# Side-chain substitutions in a minibinder against a DUF1376 protein

Target, a DUF1376 domain-containing protein from Pseudomonadota: MADLPEPLTPADCDLRDFQFMPLDVSRLRDSKLVSHVPPAQCFFAVILWCASWHQIPAASLPDDDIELARLAGFGFVVKEWKKVRSGALYGWMKCSDGRLYHPVVAEKAKDAWIAK

Starting minibinder, 91 residues: GEKEFALSEKTLEEFAKKYNPEDSFVIRFPFKGASKYFGALDKFVKDFRNLLLFILDIVKEGEDYTIYLRATKNPDGSITLTVLIIKKKDN

Here is the predicted structure of the unmutated complex.
């Protein structure tokens, strides 16, 4: 069994003082999110990018549908979250700390963390 | 120079009419729906996706803008997505 990759941001990466997440438009344009993912799932993908910006570590999400539903704005209605999960988590990868990371958000998070 | 919009089908039309490449913009998407309006969600998020595609088009034509995002969870459980479209500099 191949090992999971290392977390993409430092464990103490805390960007909660940075209220706005920069959007990498060129990476978004090159990805298949907007052209191949159903519209509802695109919206929740963006919501989760923003939610991850203020997680610790930044650019990570818990791999837990209950928590993901809350972060994506579904409250406790996990069944509805599961209908959009596949597209909403487009581009996320599981890392060795058991959390999900988005490589593009992580690059921006590391840049912001160093500038801090 | 900042102009504000709320998410709707008319918001895209208003943004297109008011778009000026010399301006910076703030677009706010007040989304009350995931916890309250699951059945009506499709149209609302399609408008968001179309706006996102429009934003990608204007950035593609010129690299004059920086885009920032923030999702704010409101006290009533709704979410406001804020999109900042910031003009980088005059040419």
């Amino acid at each position: 069994m191949a090992d999971l990759p290392e977390p993409l941001t430092p464990a103490d990466c805390d960007l909660r003082d940075f209220q706005f997440m920069p959007l990498d438009v060129s990476r978004l344009r090159d990805s298949k999110l907007v052209s191949h993912v159903p519209p509802a799932q695109c919206f929740f993908a963006v919501i989760l990018w923003c939610a991850s910006w203020h997680q610790i570590p930044a650019a990570s999400l818990p791999d837990d549908d209950i928590e993901l539903a809350r972060l994506a704005g579904f409250g406790f209605v996990v069944k509805e979250w599961k209908k959009v999960r596949s597209g909403a988590l487009y581009g996320w990868m599981k890392c060795s700390d058991g959390r999900l990371y988005h490589p593009v958000v992580a690059e921006k998070a590391k840049d912001a963390w160093i500038a801090k | 120079g900042e102009k504000e919009f709320a998410l709707s089908e008319k918001t895209l039309e208003e943004f297109a009419k008011k778009y000026n490449p010399e301006d910076s913009f703030v677009i706010r998407f007040p989304f009350k729906g995931a916890s309250k309006y699951f059945g009506a969600l499709d149209k609302f998020v399609k408008d968001f996706r179309n706006l996102l595609l429009f934003i990608l088009d204007i950035v593609k034509e010129g690299e004059d803008y920086t885009i920032y995002l923030r999702a704010t969870k409101n006290p009533d459980g709704s979410i406001t997505l804020t999109v900042l479209i910031i003009k980088k500099k005059d040419n």

The site is largely hydrophobic. Binder strand 2 forms backbone hydrogen bonds with target Met21 and Leu23, while helix 2 lies across target Val25, Leu28, Val34, Pro39 and Phe43. Strands 1 and 3 and a loop cover target Phe44, Ile47 and Phe74.

All structures and binding effects described here, however plausible, are computed rather than measured. Each design is compared with the parent sequence, the best one so far, and its substitutions are carried forward only where stated. Residues belong to the binder unless assigned to the target.

## Helix 2 and the paired strand

The first design combines Arg49Ala, Leu56Val and Leu81Ile. Arg49 touches target Pro39, Leu56 target Val25 and Leu28, and Leu81 target Val46 and Ile47. The set weakens predicted affinity. No reliable pose emerges, though shortening two helix side chains may cost packing.

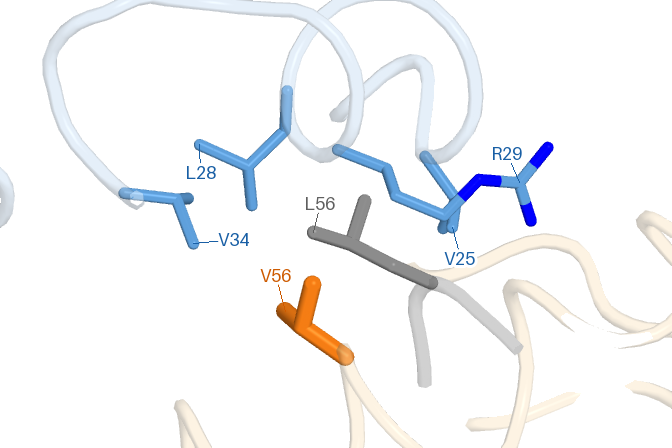
Leu56Val near target Val25, Leu28, Arg29 and Val34, with the old side chain gray, the new one orange and target residues blue. In every panel, a dashed line is a polar contact in that particular model; a bond that most other predictions lack is treated as absent in the text.

Next come Asp42Glu, Arg49Lys and Arg70Glu. Asp42 has no stable contact, Arg49 meets target Pro39, and Arg70 hydrogen-bonds to target Gln19 and lies against target Phe20. The predicted effect on binding is essentially null. Glu70 keeps the same partners, and Lys49 hydrogen-bonds to the target backbone at Val34 and Val37, but packing lost at Phe38 and Leu41 may offset this.

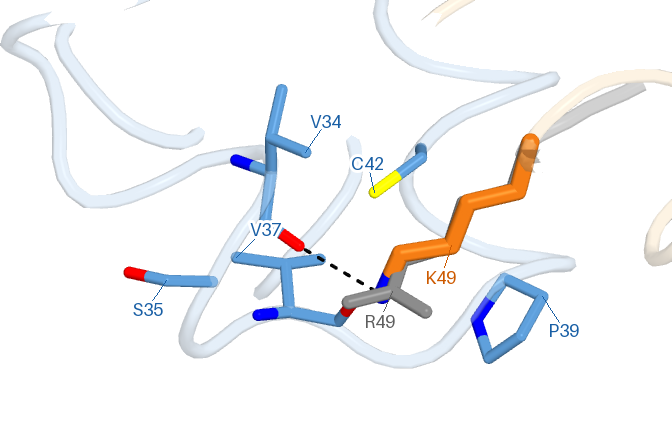
Arg49Lys near target Val34, Val37 and Pro39.

Leu69Arg replaces a leucine that pairs with the backbone of target Met21 and packs against that residue and target Leu23. Swapped into the parent sequence, it severely impairs modelled binding. The pose is uncertain, but burying a charge among nonpolar groups is the likely penalty.

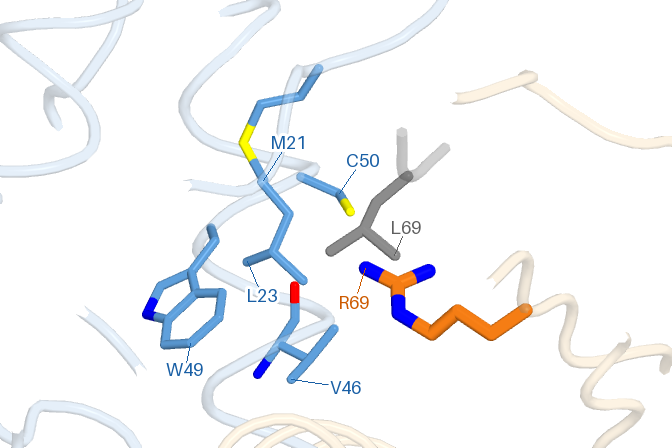
Leu69Arg laid onto the parent's pose, near target Met21, Leu23, Val46, Trp49 and Cys50.

Consider Phe48Met, Leu56Val and Leu81Trp, at residues covering target Phe43 and Val46, Val25 and Leu28, and Val46 and Ile47, respectively. Together they greatly worsen predicted binding. With no dependable structure, crowding by tryptophan and loss of the Phe48 ring remain conjectures.

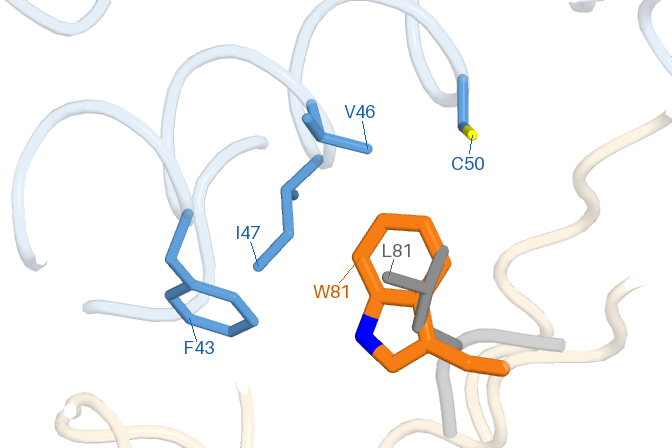
Leu81Trp near target Phe43, Val46, Ile47 and Cys50.

Phe48Ile, Arg49Lys and Lys73Arg alter the ring on target Phe43 and Val46, the arginine on target Pro39, and a lysine that grazes target Arg70. Here predicted binding gets worse, and the binder cannot be placed with confidence. Lys49 appeared earlier in a neutral design, so suspicion falls on the missing ring, although that change is not isolated.

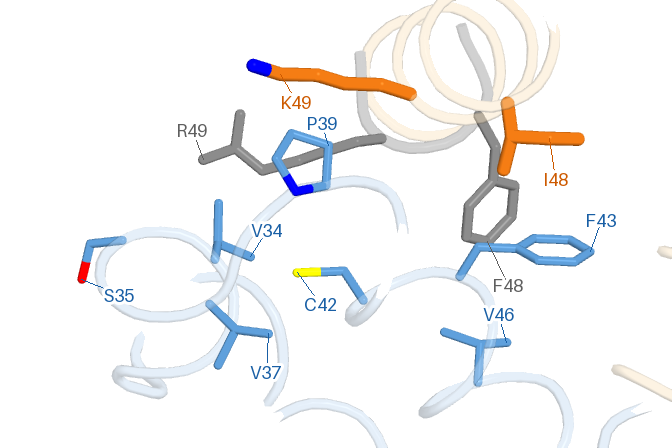
Arg49Lys and Phe48Ile near target Val34, Pro39, Phe43 and Val46.

Leu56Ile, Ile67Val and Arg70Gln span helix and strand. Leu56 touches target Val25 and Leu28, Ile67 target Leu23 and Val25, and Arg70 target Gln19 and Phe20. The combination improves predicted affinity and becomes the parent sequence. Ile56 now meets target Leu28 and Arg29, Val67 adds packing to its backbone bond with target Leu23, and Gln70 retains the hydrogen bond to target Gln19. Ile55 and Tyr68 also gain contacts, suggesting a closer overall fit.

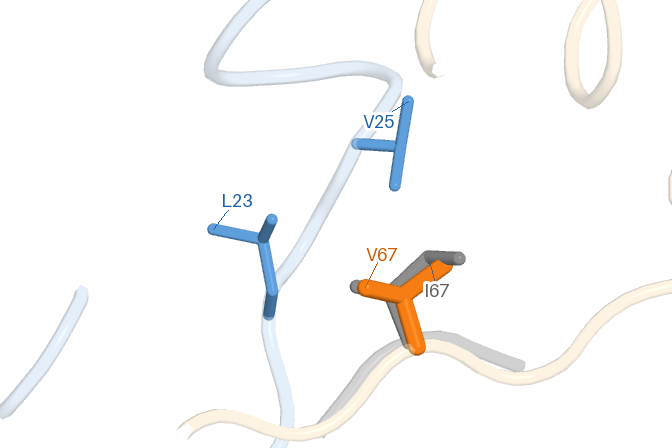
Ile67Val near target Leu23 and Val25.

## The helix 2 face and its flanks

Arg49His and Leu53Lys change two residues resting on target Val34. In this parent, Arg49 also touches target Pro39 and hydrogen-bonds to the target backbone at Val34 and Val37. The computed effect on binding is about neutral. His49 keeps the bond to target Val34 and reaches target Cys42, while Lys53 preserves the leucine's contact, probably through its aliphatic stem.

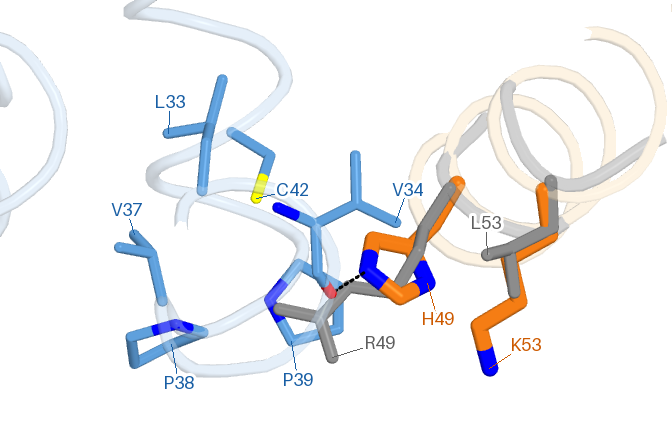
Arg49His and Leu53Lys near target Val34, Val37, Pro39 and Cys42.

Phe38Ile and Val45Ile involve a loop residue on target Glu80 and a helix residue on target Pro39, Ala40 and Phe43. Introduced into the parent sequence, they impair predicted binding. Ile45 finds no new partner and Ile38 has no lasting contact, so the smaller loop side chain may lack the necessary reach.

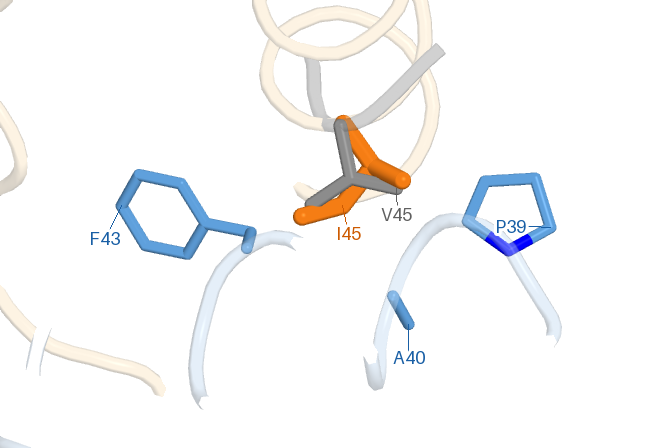
Val45Ile near target Pro39, Ala40 and Phe43.

Take Val59Tyr and Lys60Glu, where the valine touches target Val25 and the lysine only brushes target Arg29. The pair improves modelled binding and is carried forward. Tyr59 spans target Val25 and Ser26, and Glu60 settles against target Arg29. Broader coverage and relief of like-charge repulsion could both contribute, though no salt bridge is seen.

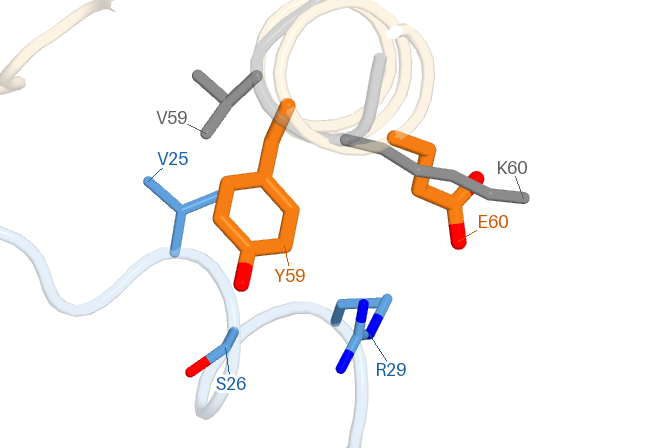
Val59Tyr and Lys60Glu near target Val25, Ser26 and Arg29.

Phe29Met and Leu84Phe alter a marginal contact with target Phe43 and a packing contact with target Phe20. For this pair, predicted binding stays about where it was. Met29 makes no stable contact, and Phe84 meets the same target ring, apparently with no advantage over leucine.

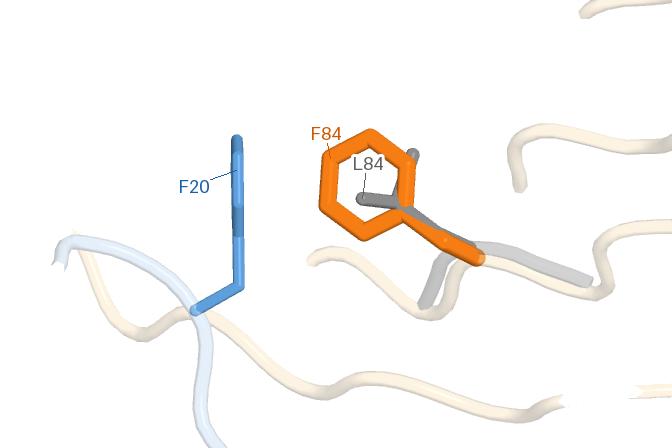
Leu84Phe near target Phe20.

Val45Tyr enlarges the residue facing target Pro39, Ala40 and Phe43. On its own, it improves predicted affinity and joins the parent sequence. Tyr45 keeps those partners and extends to target Phe44, while Phe48 and Leu69 gain packing. The ring probably covers an aromatic patch that valine, and the isoleucine tried earlier, are too short to span.

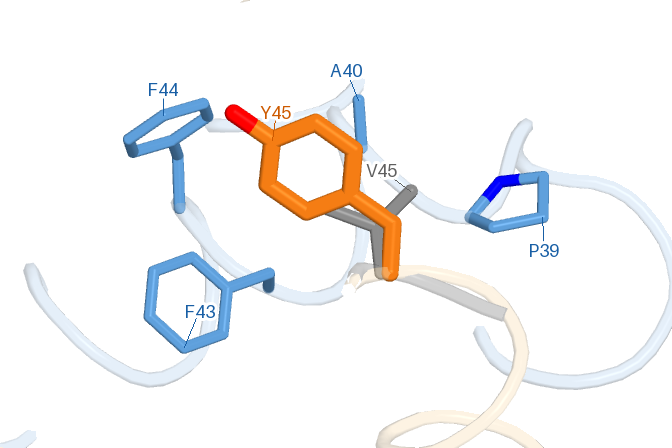
Val45Tyr near target Pro39, Ala40, Phe43 and Phe44.

## The aromatic patch and surrounding strands and loops

Gly33Ile, Phe44Val and Lys87Arg come together. Gly33 skims target Gly73, binder Phe44 touches target Phe43, and Lys87 has no regular partner. The predicted effect on binding is favorable, and all three are retained. Ile33 packs against target Phe44 and Phe74, Val44 still meets target Phe43, and Arg87 stays unengaged. New hydrophobic contact from the loop is a plausible cause, but it is not tested alone.

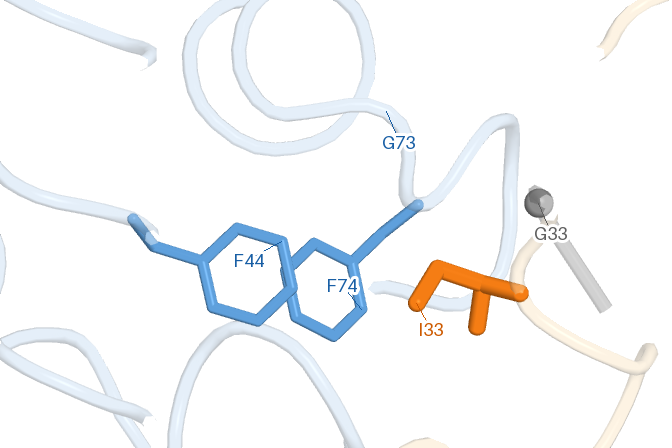
Gly33Ile near target Phe44, Gly73 and Phe74.

Ile79His replaces a strand 3 residue that now scarcely reaches target Ile47 and Gly73. Placed in the parent sequence, it does not appreciably alter computed binding. His79 rests on target Gly73, suggesting that this peripheral position tolerates a polar ring.

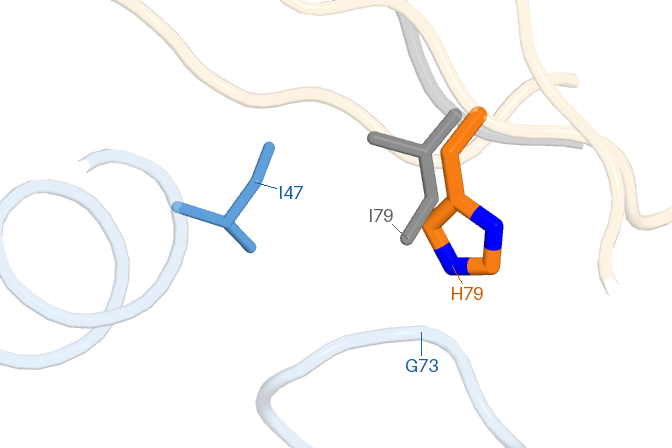
Ile79His near target Ile47 and Gly73.

Consider next Phe31Leu, Ile33Met and Glu60Trp. Phe31 covers target Phe43, Phe44 and Ile47, Ile33 target Phe44 and Phe74, and Glu60 target Arg29. The set worsens predicted binding. Leu31 loses target Ile47, Met33 trades target Phe44 for Gly73, and Trp60 meets target Arg29 without a complementary charge. Any of these could account for the decline.

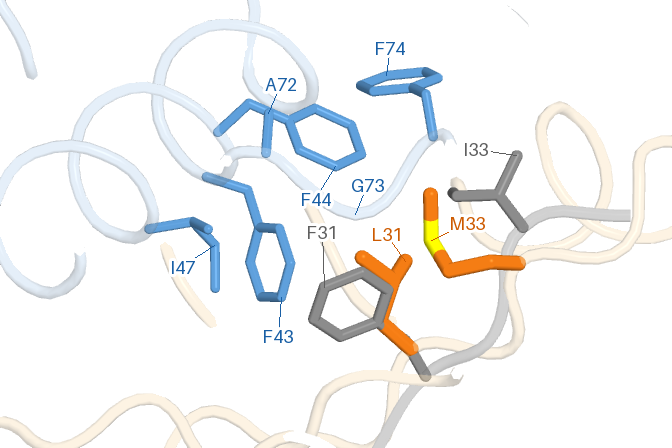
Phe31Leu and Ile33Met near target Phe43, Phe44, Ile47, Gly73 and Phe74.

Phe31Ile, Ile56Asp and Leu84Trp change that same strand 1 ring, the isoleucine on target Leu28 and Arg29, and the leucine on target Phe20. In this case modelled binding gets far worse. Ile31 retains only target Phe43, and Trp84 stays on target Phe20. Asp56 forms a salt bridge with target Arg29 but leaves target Leu28, while Leu52 and Leu53 lose target Val34. The lost hydrophobic packing probably outweighs the new ion pair.

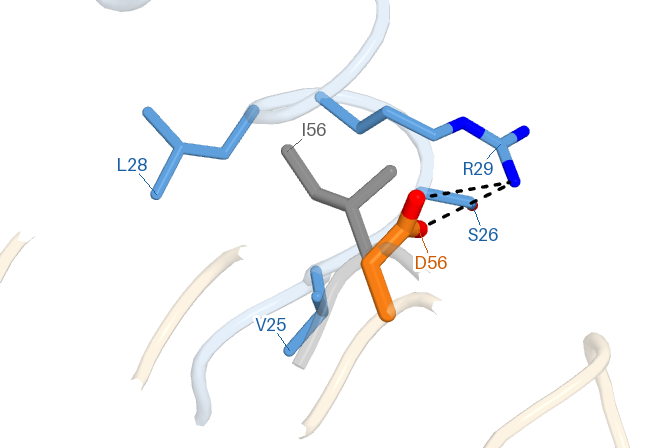
Ile56Asp near target Val25, Ser26, Leu28 and Arg29.

Lys3Tyr and Ile79His affect a loop lysine with no stable contact and the isoleucine bordering target Ile47 and Gly73. They weaken predicted affinity. His79 again touches target Gly73. Because it is neutral alone, Tyr3 or the combination is implicated, but Tyr3 has no target partner to explain the result.

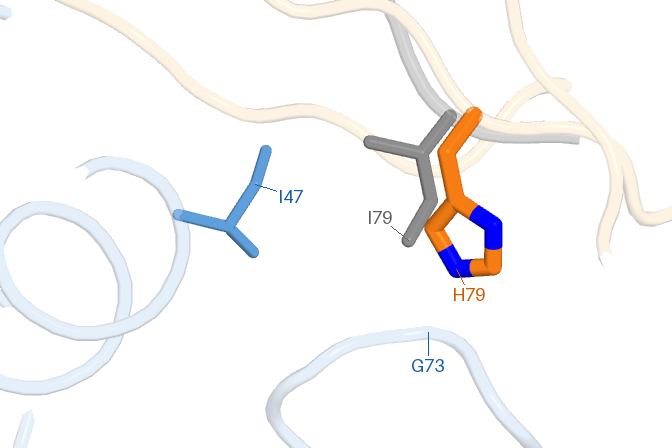
Ile79His beside target Ile47 and Gly73.

Lys46Val, Ile55Val and Gln70Leu alter residues touching target Pro39, Val25 and Phe20, respectively. The expected effect on binding is strongly unfavorable, and no trustworthy pose is obtained. Valine's low helix propensity may unsettle helix 2, although a cost from Leu70 cannot be excluded.

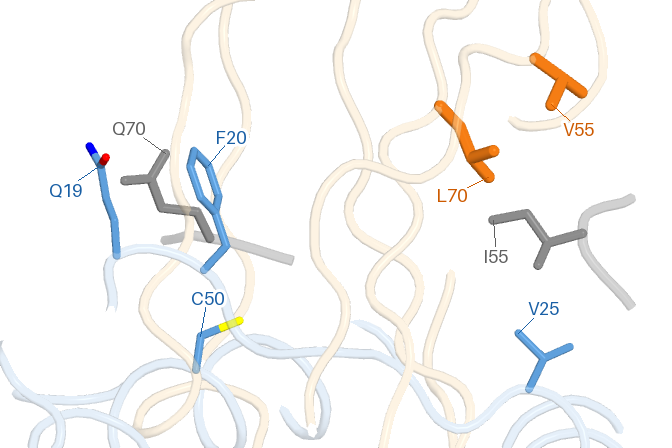
Ile55Val and Gln70Leu laid onto the parent's pose, near target Gln19, Phe20, Val25 and Cys50.

Lys88Glu reverses the charge of a loop residue with no persistent target contact. Swapped into the parent sequence, it impairs predicted binding. Glu88 also lies away from the target, yet packing shifts at Phe31, Ile33 and Val44. The contacts do not reveal how this distant change acts.

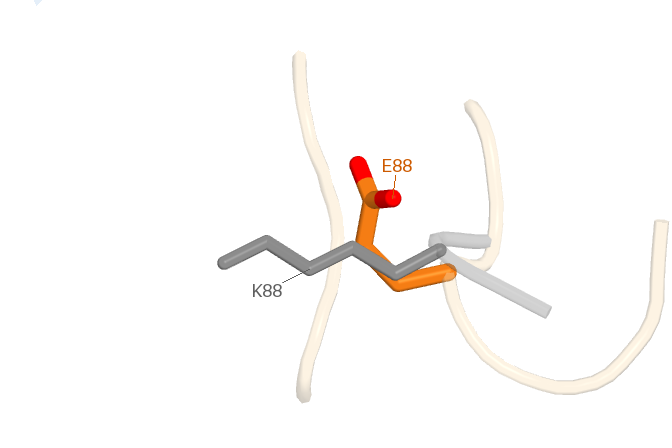
Lys88Glu, with no target residue close enough to be drawn.

## The whole interface

The best design carries Gly33Ile, Phe44Val, Val45Tyr, Leu56Ile, Val59Tyr, Lys60Glu, Ile67Val, Arg70Gln and Lys87Arg. It is predicted to bind far better than the starting minibinder, with a confidently modelled interface.

Its sequence: GEKEFALSEKTLEEFAKKYNPEDSFVIRFPFKIASKYFGALDKVYKDFRNLLLFIIDIYEEGEDYTVYLQATKNPDGSITLTVLIIRKKDN

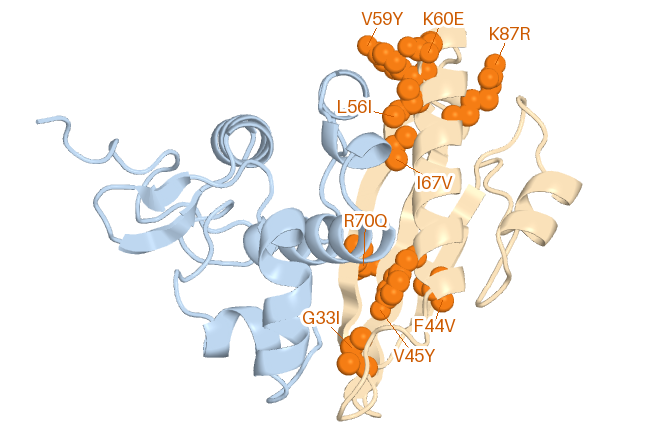
The final complex, with the target pale blue, the binder pale orange and side chains that differ from the start as orange spheres.

The predictions favor a paired strand beside a broad hydrophobic face. Val67 and Leu69 supply backbone hydrogen bonds and nonpolar packing at target Met21 and Leu23, while Tyr68, Gln70 and Leu84 surround target Phe20. The target patch of Phe43, Phe44, Val46, Ile47 and Phe74 is best served by aromatic rings at binder positions 31, 38, 45 and 48 and aliphatic side chains at 33 and 81. Near target Val25, Leu28 and Arg29, the preferred combination is Ile55, Ile56, Tyr59 and Glu60. Positions 49, 53 and 79 appear more tolerant.

At the interface, single substitutions directly support tyrosine at 45 and argue against arginine at 69; the other preferences rest on contacts and grouped changes. The predictions also discourage removing the aromatic rings at 31, 38 and 48, placing tryptophan at 81, trading packing at 56 for a salt bridge, and assuming that loop lysines outside the interface can be changed freely.